Side-chain replacements in a nanobody directed at a Pseudomonas I78 family protein

The target is a peptidase inhibitor I78 family protein from Pseudomonas.

Target sequence: MREDGPAHVGPSNFNRKNTMTNEEVLRTLAHLVGTPYAPALKDTIRTLTGRTRVVGPNEMCTREYDVERIQIKAGADLLIQGFDFN

Starting nanobody, numbered sequentially along the chain: QVQLVESGGGLVQSGDSLRLSCTASGRTSGISTMGWYRQAPGKRRELVADISRGGTTNYADSVKGRFTISRDNTKDTVYLQMNSLKPEDTAVYYCNALDSSRLRLYWGKGTQVTVSS

All structures and changes in binding described here are predictions, and none has been measured.

Serine in place of Leu105, in the binder's CDR3, is expected to lower affinity for the target. The leucine rests against Leu26 on a target helix, whereas the serine mutant cannot be placed reliably on the target. A small polar side chain is probably a poor substitute in this hydrophobic contact. The starting design remains the current lead.

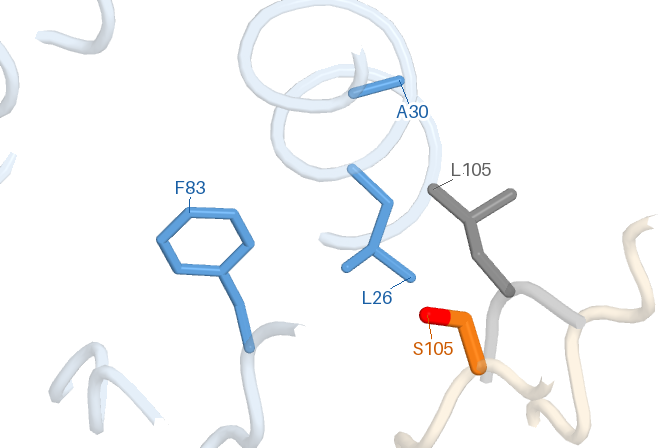
Serine (orange) in place of binder Leu105 (gray), with target Leu26, Ala30 and Phe83 in blue. Each close-up shows one of several predicted models, with close polar atoms joined by dashes; the text follows the consensus of the predictions, so the two can differ.

With tryptophan in place of Arg104, also in CDR3, the complex is predicted to form far more readily. The arginine only grazes target Leu26 and Asp84, while the tryptophan lies across Lys73, Gln81, Gly82, Phe83 and Asp84 on the target's strands. A broad, flat ring plausibly suits this surface, where the glycine leaves room for a close approach. This mutant becomes the current lead.

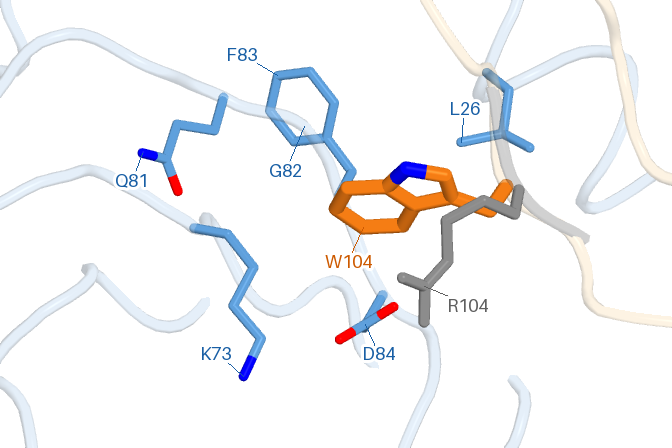
Tryptophan in place of binder Arg104, with target Leu26, Lys73 and Gln81 to Asp84.

Predicted binding worsens with phenylalanine in place of binder Leu105. In the current lead, the leucine touches target Leu26 and Ala30. The ring keeps Leu26 but exchanges Ala30 for Arg27, and binder Ser100 loses its hydrogen bond to target Glu23. Hydrophobicity alone seems insufficient here, since a bulkier shape may disturb the rest of the loop.

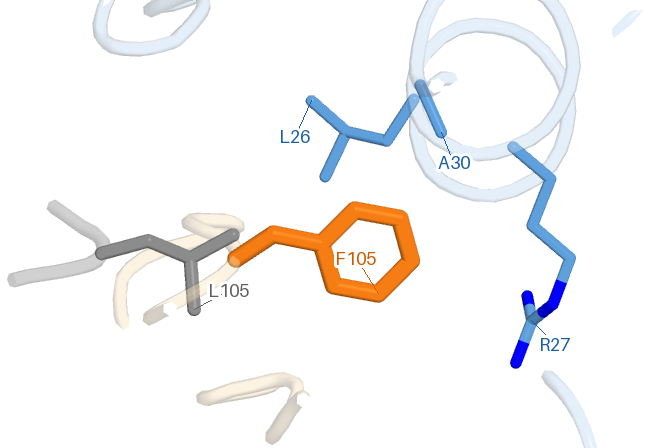
Phenylalanine in place of binder Leu105, with target Leu26, Arg27 and Ala30.

Lysine in place of Leu98 in CDR3 is expected to lower affinity sharply. The leucine sits against Glu23 of the target helix, and although lysine could in principle pair with that acid, the mutant has no dependable bound arrangement. The leucine may instead be valuable as a compact nonpolar partner for the glutamate's carbon chain.

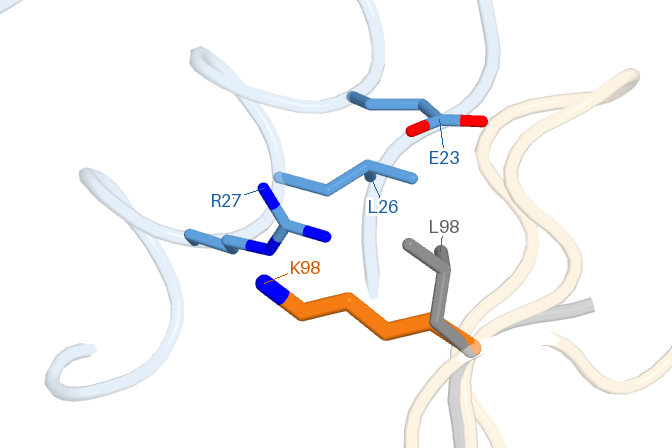
Lysine in place of binder Leu98, laid onto the earlier design's pose, with target Glu23, Leu26 and Arg27.

With lysine in place of Thr33 in CDR1, the modelled complex forms less readily. The threonine makes a hydrogen bond to target Arg27, whereas the lysine brings its own positive charge close to that arginine. Trading a favorable polar contact for repulsion is the likely cost.

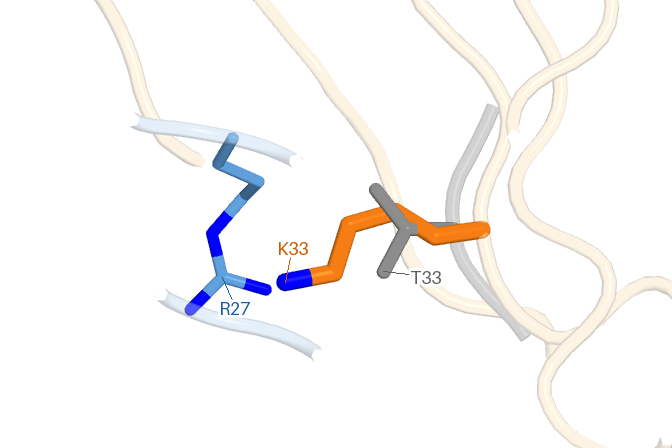
Lysine in place of binder Thr33, with target Arg27.

The computed verdict on phenylalanine in place of binder Leu98 is much poorer binding. The leucine's contact with target Glu23 gives way to a complex of uncertain geometry. Because the replacement is still hydrophobic, the result suggests that size and shape also matter at this position.

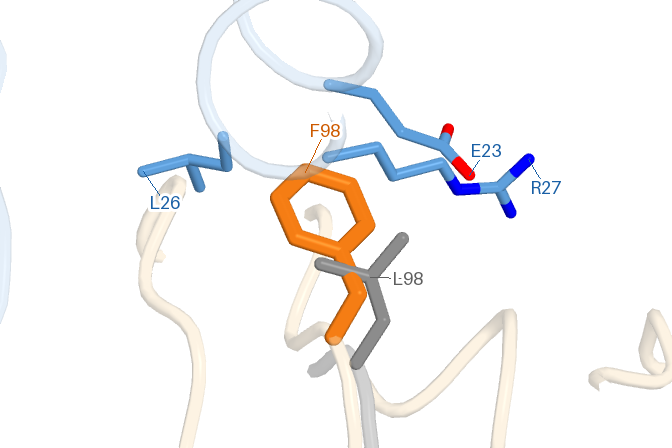
Phenylalanine in place of binder Leu98, with target Glu23, Leu26 and Arg27.

Threonine in place of Ser100 in CDR3 is expected to leave affinity essentially intact. The serine forms a hydrogen bond with target Glu23, while the threonine, despite keeping a hydroxyl group, only brushes that residue. The bond may contribute little overall, and the current lead keeps its serine.

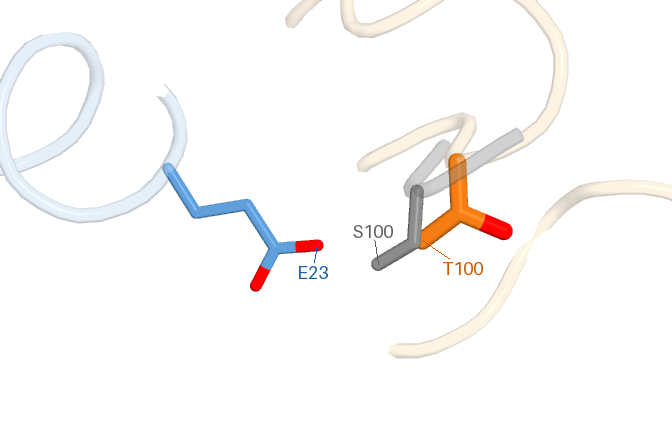
Threonine in place of binder Ser100, with target Glu23.

With histidine in place of the same Ser100, the complex is predicted to form about as readily. The hydrogen bond to target Glu23 disappears, and the histidine finds no lasting partner on the target. This again suggests a dispensable bond, perhaps because water can satisfy the glutamate equally well. The current lead is unchanged.

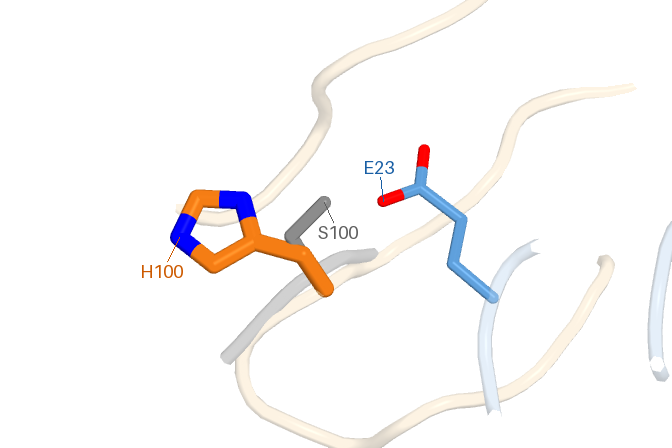
Histidine in place of binder Ser100, with target Glu23.

Modelled binding worsens greatly with methionine in place of binder Trp104. The tryptophan covers target Lys73 and the stretch from Gln81 to Asp84, but the methionine mutant settles into no convincing position. In this design, a slender, flexible side chain apparently cannot stand in for the rigid ring.

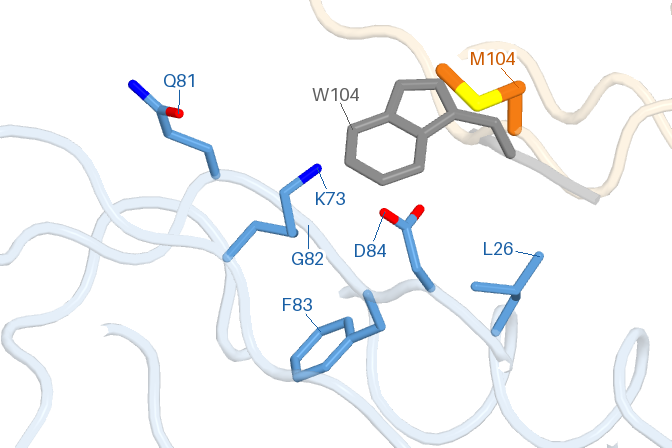
Methionine in place of binder Trp104, with target Leu26, Lys73 and Gln81 to Asp84.

Isoleucine in place of binder Leu98 is expected to lower affinity. It reaches target Leu26 and Arg27 as well as the original partner, Glu23, and binder Ser32 and Thr33 gain hydrogen bonds to that glutamate. However, binder Ser100 loses its own bond there, binder Arg44 leaves target His31, and binder Trp104 leaves target Gln81. Branching nearer the backbone may shift the whole interface, at a cost that the added contacts do not repay.

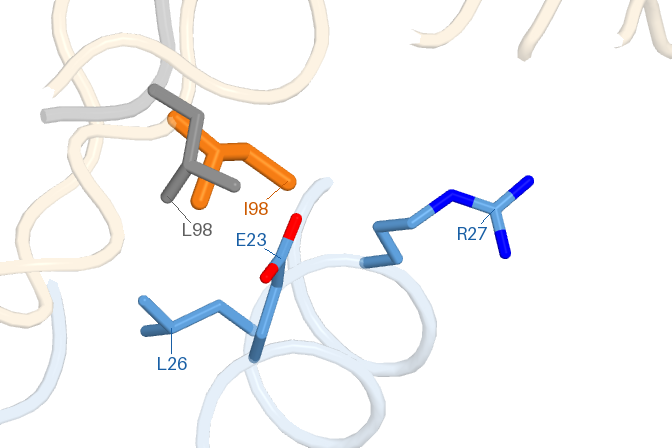
Isoleucine in place of binder Leu98, with target Glu23, Leu26 and Arg27.

With tryptophan in place of Thr33 in CDR1, the complex is predicted to form far more readily. The threonine's hydrogen bond to target Arg27 gives way to a ring lying against that arginine. Binder Leu98 also gains contact with Arg27, although binder Arg44 loses a hydrogen bond to target His31. Aromatic faces interact well with arginine's flat, positively charged end, which may explain the gain. This mutant, carrying Trp33 and Trp104, becomes the current lead.

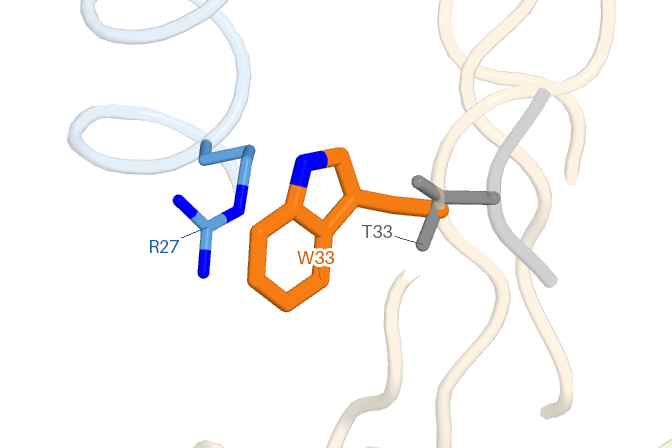
Tryptophan in place of binder Thr33, with target Arg27.

In this new background, the computed verdict on phenylalanine in place of binder Leu98 is again much weaker binding. The leucine now nestles among target Glu23, Leu26 and Arg27, whereas the mutant has no well-defined placement. The space against the helix seems ill suited to a ring, with or without Trp33 in the binder.

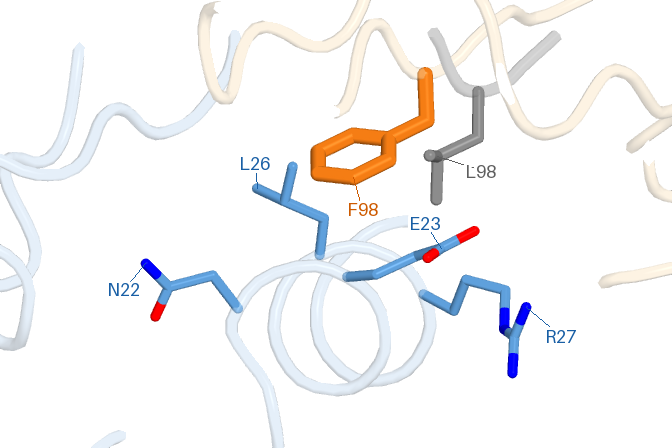
Phenylalanine in place of binder Leu98, with target Asn22, Glu23, Leu26 and Arg27.

Phenylalanine in place of binder Leu105, now alongside Trp33, is expected to lower affinity greatly. The leucine touches target Ala30, and the ring keeps that contact while adding Leu26, but neighboring binder Trp104 parts from target Asp84. As before, extra bulk here appears to unsettle another part of CDR3.

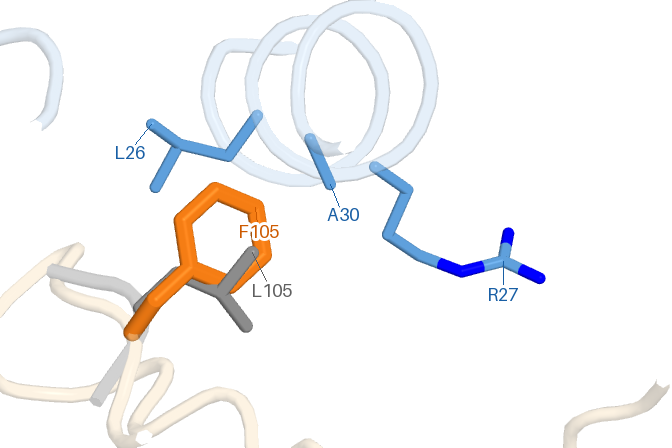
Phenylalanine in place of binder Leu105, with target Leu26, Arg27 and Ala30.

With isoleucine in place of binder Trp104, the modelled complex forms about as readily. The broad contact with the target's strands gives way to a glancing touch on target Leu26, while binder Arg45 gains contact with target His31. These contacts do not explain why so little changes. Binder Trp33, absent from the arginine and methionine comparisons, may lessen the dependence on position 104, but that effect is not isolated. The current lead keeps Trp104.

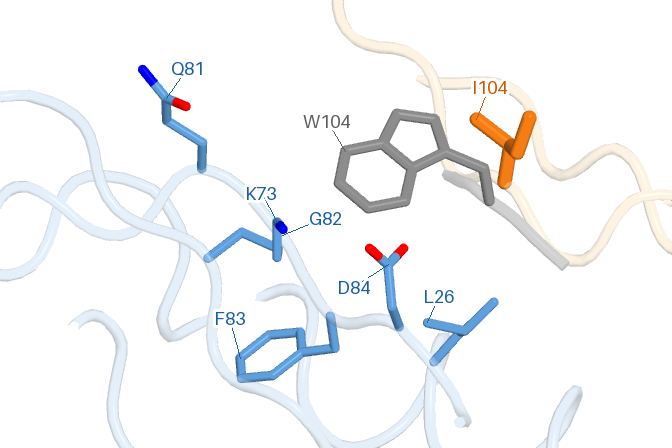
Isoleucine in place of binder Trp104, with target Leu26, Lys73 and Gln81 to Asp84.

Predicted binding is far worse with proline in place of binder Leu98. The leucine meets target Glu23, Leu26 and Arg27, while no trustworthy complex emerges for the mutant. Proline has a shorter reach and restricts the backbone, so it may both remove packing and distort the base of CDR3.

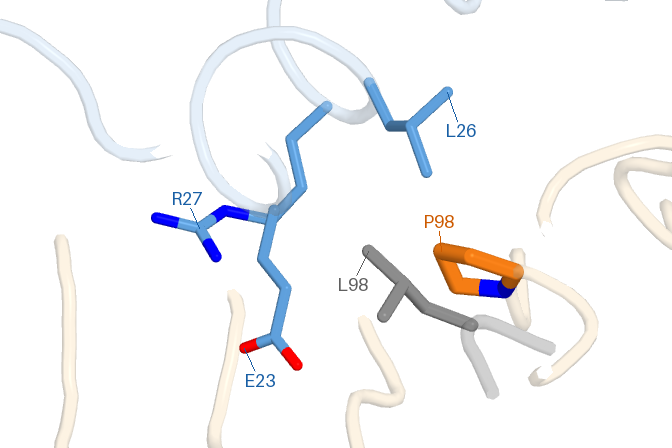
Proline in place of binder Leu98, with target Glu23, Leu26 and Arg27.

Tyrosine in place of Asn58 in CDR2 is expected to lower affinity sharply. The asparagine makes marginal contact with target Arg27, and the tyrosine makes equally faint contact with Arg2 and Asp4 near the target's amino terminus. Binder Trp104 also loses target Asp84, hinting at a shifted fit, though these changes hardly account for so large an effect.

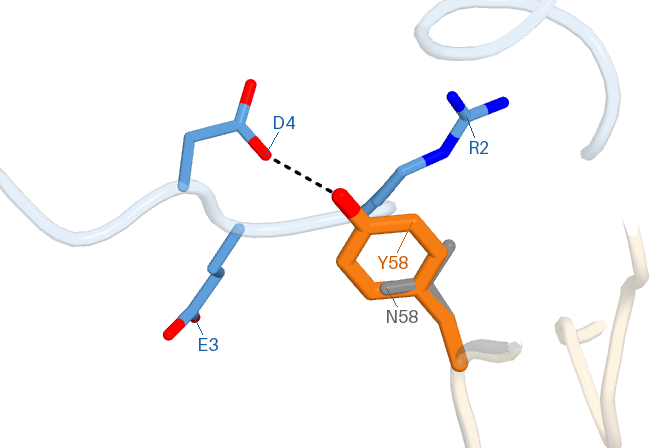
Tyrosine in place of binder Asn58, with the earlier binder laid onto the new pose and target Arg2, Glu3 and Asp4 shown.

With arginine in place of binder Asn58, the complex is predicted to form about as readily. Unlike the asparagine, it presses against target Arg27, which also brings like charges together. Binder Tyr37 gains a hydrogen bond to the backbone of Arg27, and binder Ser100 gains contact with target Glu23. Repulsion and added contact may roughly cancel, and the replacement is not carried forward.

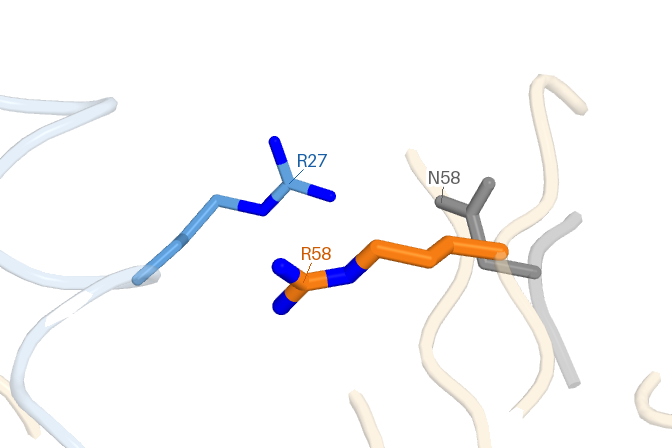
Arginine in place of binder Asn58, with target Arg27.

Computed binding improves with proline in place of Leu103 in CDR3. The proline retains the leucine's contacts with target Asn22 and Phe85 and adds Leu26, while adjacent binder Arg102 gains a salt bridge to target Asp84. Its ring may hold this part of the loop in a shape that fits both helix and strand. This mutant becomes the current lead.

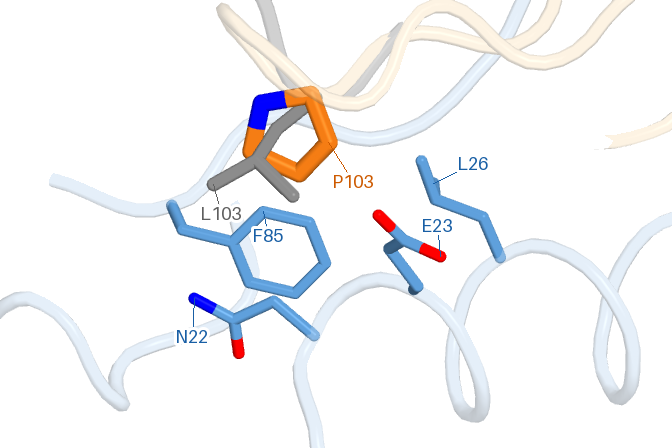
Proline in place of binder Leu103, with target Asn22, Glu23, Leu26 and Phe85.

The best design overall combines Trp33, Pro103 and Trp104. It is predicted to bind far better than the starting nanobody, and its interface is modelled with confidence.

Final sequence: QVQLVESGGGLVQSGDSLRLSCTASGRTSGISWMGWYRQAPGKRRELVADISRGGTTNYADSVKGRFTISRDNTKDTVYLQMNSLKPEDTAVYYCNALDSSRPWLYWGKGTQVTVSS

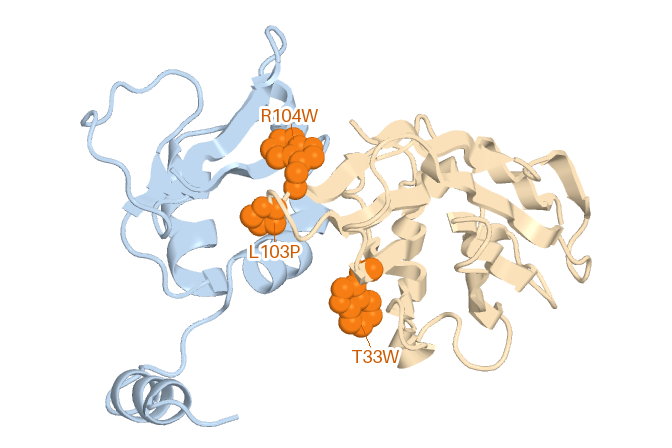
The whole final complex, with the target pale blue, the binder pale orange and the side chains that differ from the start as orange spheres.

The predictions favor a binder that covers the target's helix and adjacent strands with closely fitting, largely nonpolar side chains. On the helix, they favor tryptophan at binder position 33 against target Arg27, leucine at 98 against Glu23 and Arg27, and leucine at 105 against Ala30. Proline is preferred at 103, where it spans target Asn22, Leu26 and Phe85. Tryptophan at 104 covers the strand surface around target Gly82, although isoleucine is tolerated in a binder carrying Trp33.

Around this core, the binder's framework residues Tyr37, Arg45 and Trp107 meet the patch formed by target Ala30 and Val33, while binder Asp50 and Arg102 form salt bridges with target Arg27 and Asp84, respectively. These binder positions are never varied, so their individual importance is unknown. Position 100 accepts threonine or histidine with little predicted change.

The predictions argue against lysine at binder position 33, serine or phenylalanine at 105, tyrosine at 58, and lysine, phenylalanine, proline or even isoleucine at 98. Arginine and methionine are disfavored at 104, at least without Trp33. A side chain that reaches more of the target is not necessarily favored, particularly when contacts elsewhere in CDR3 are lost in exchange.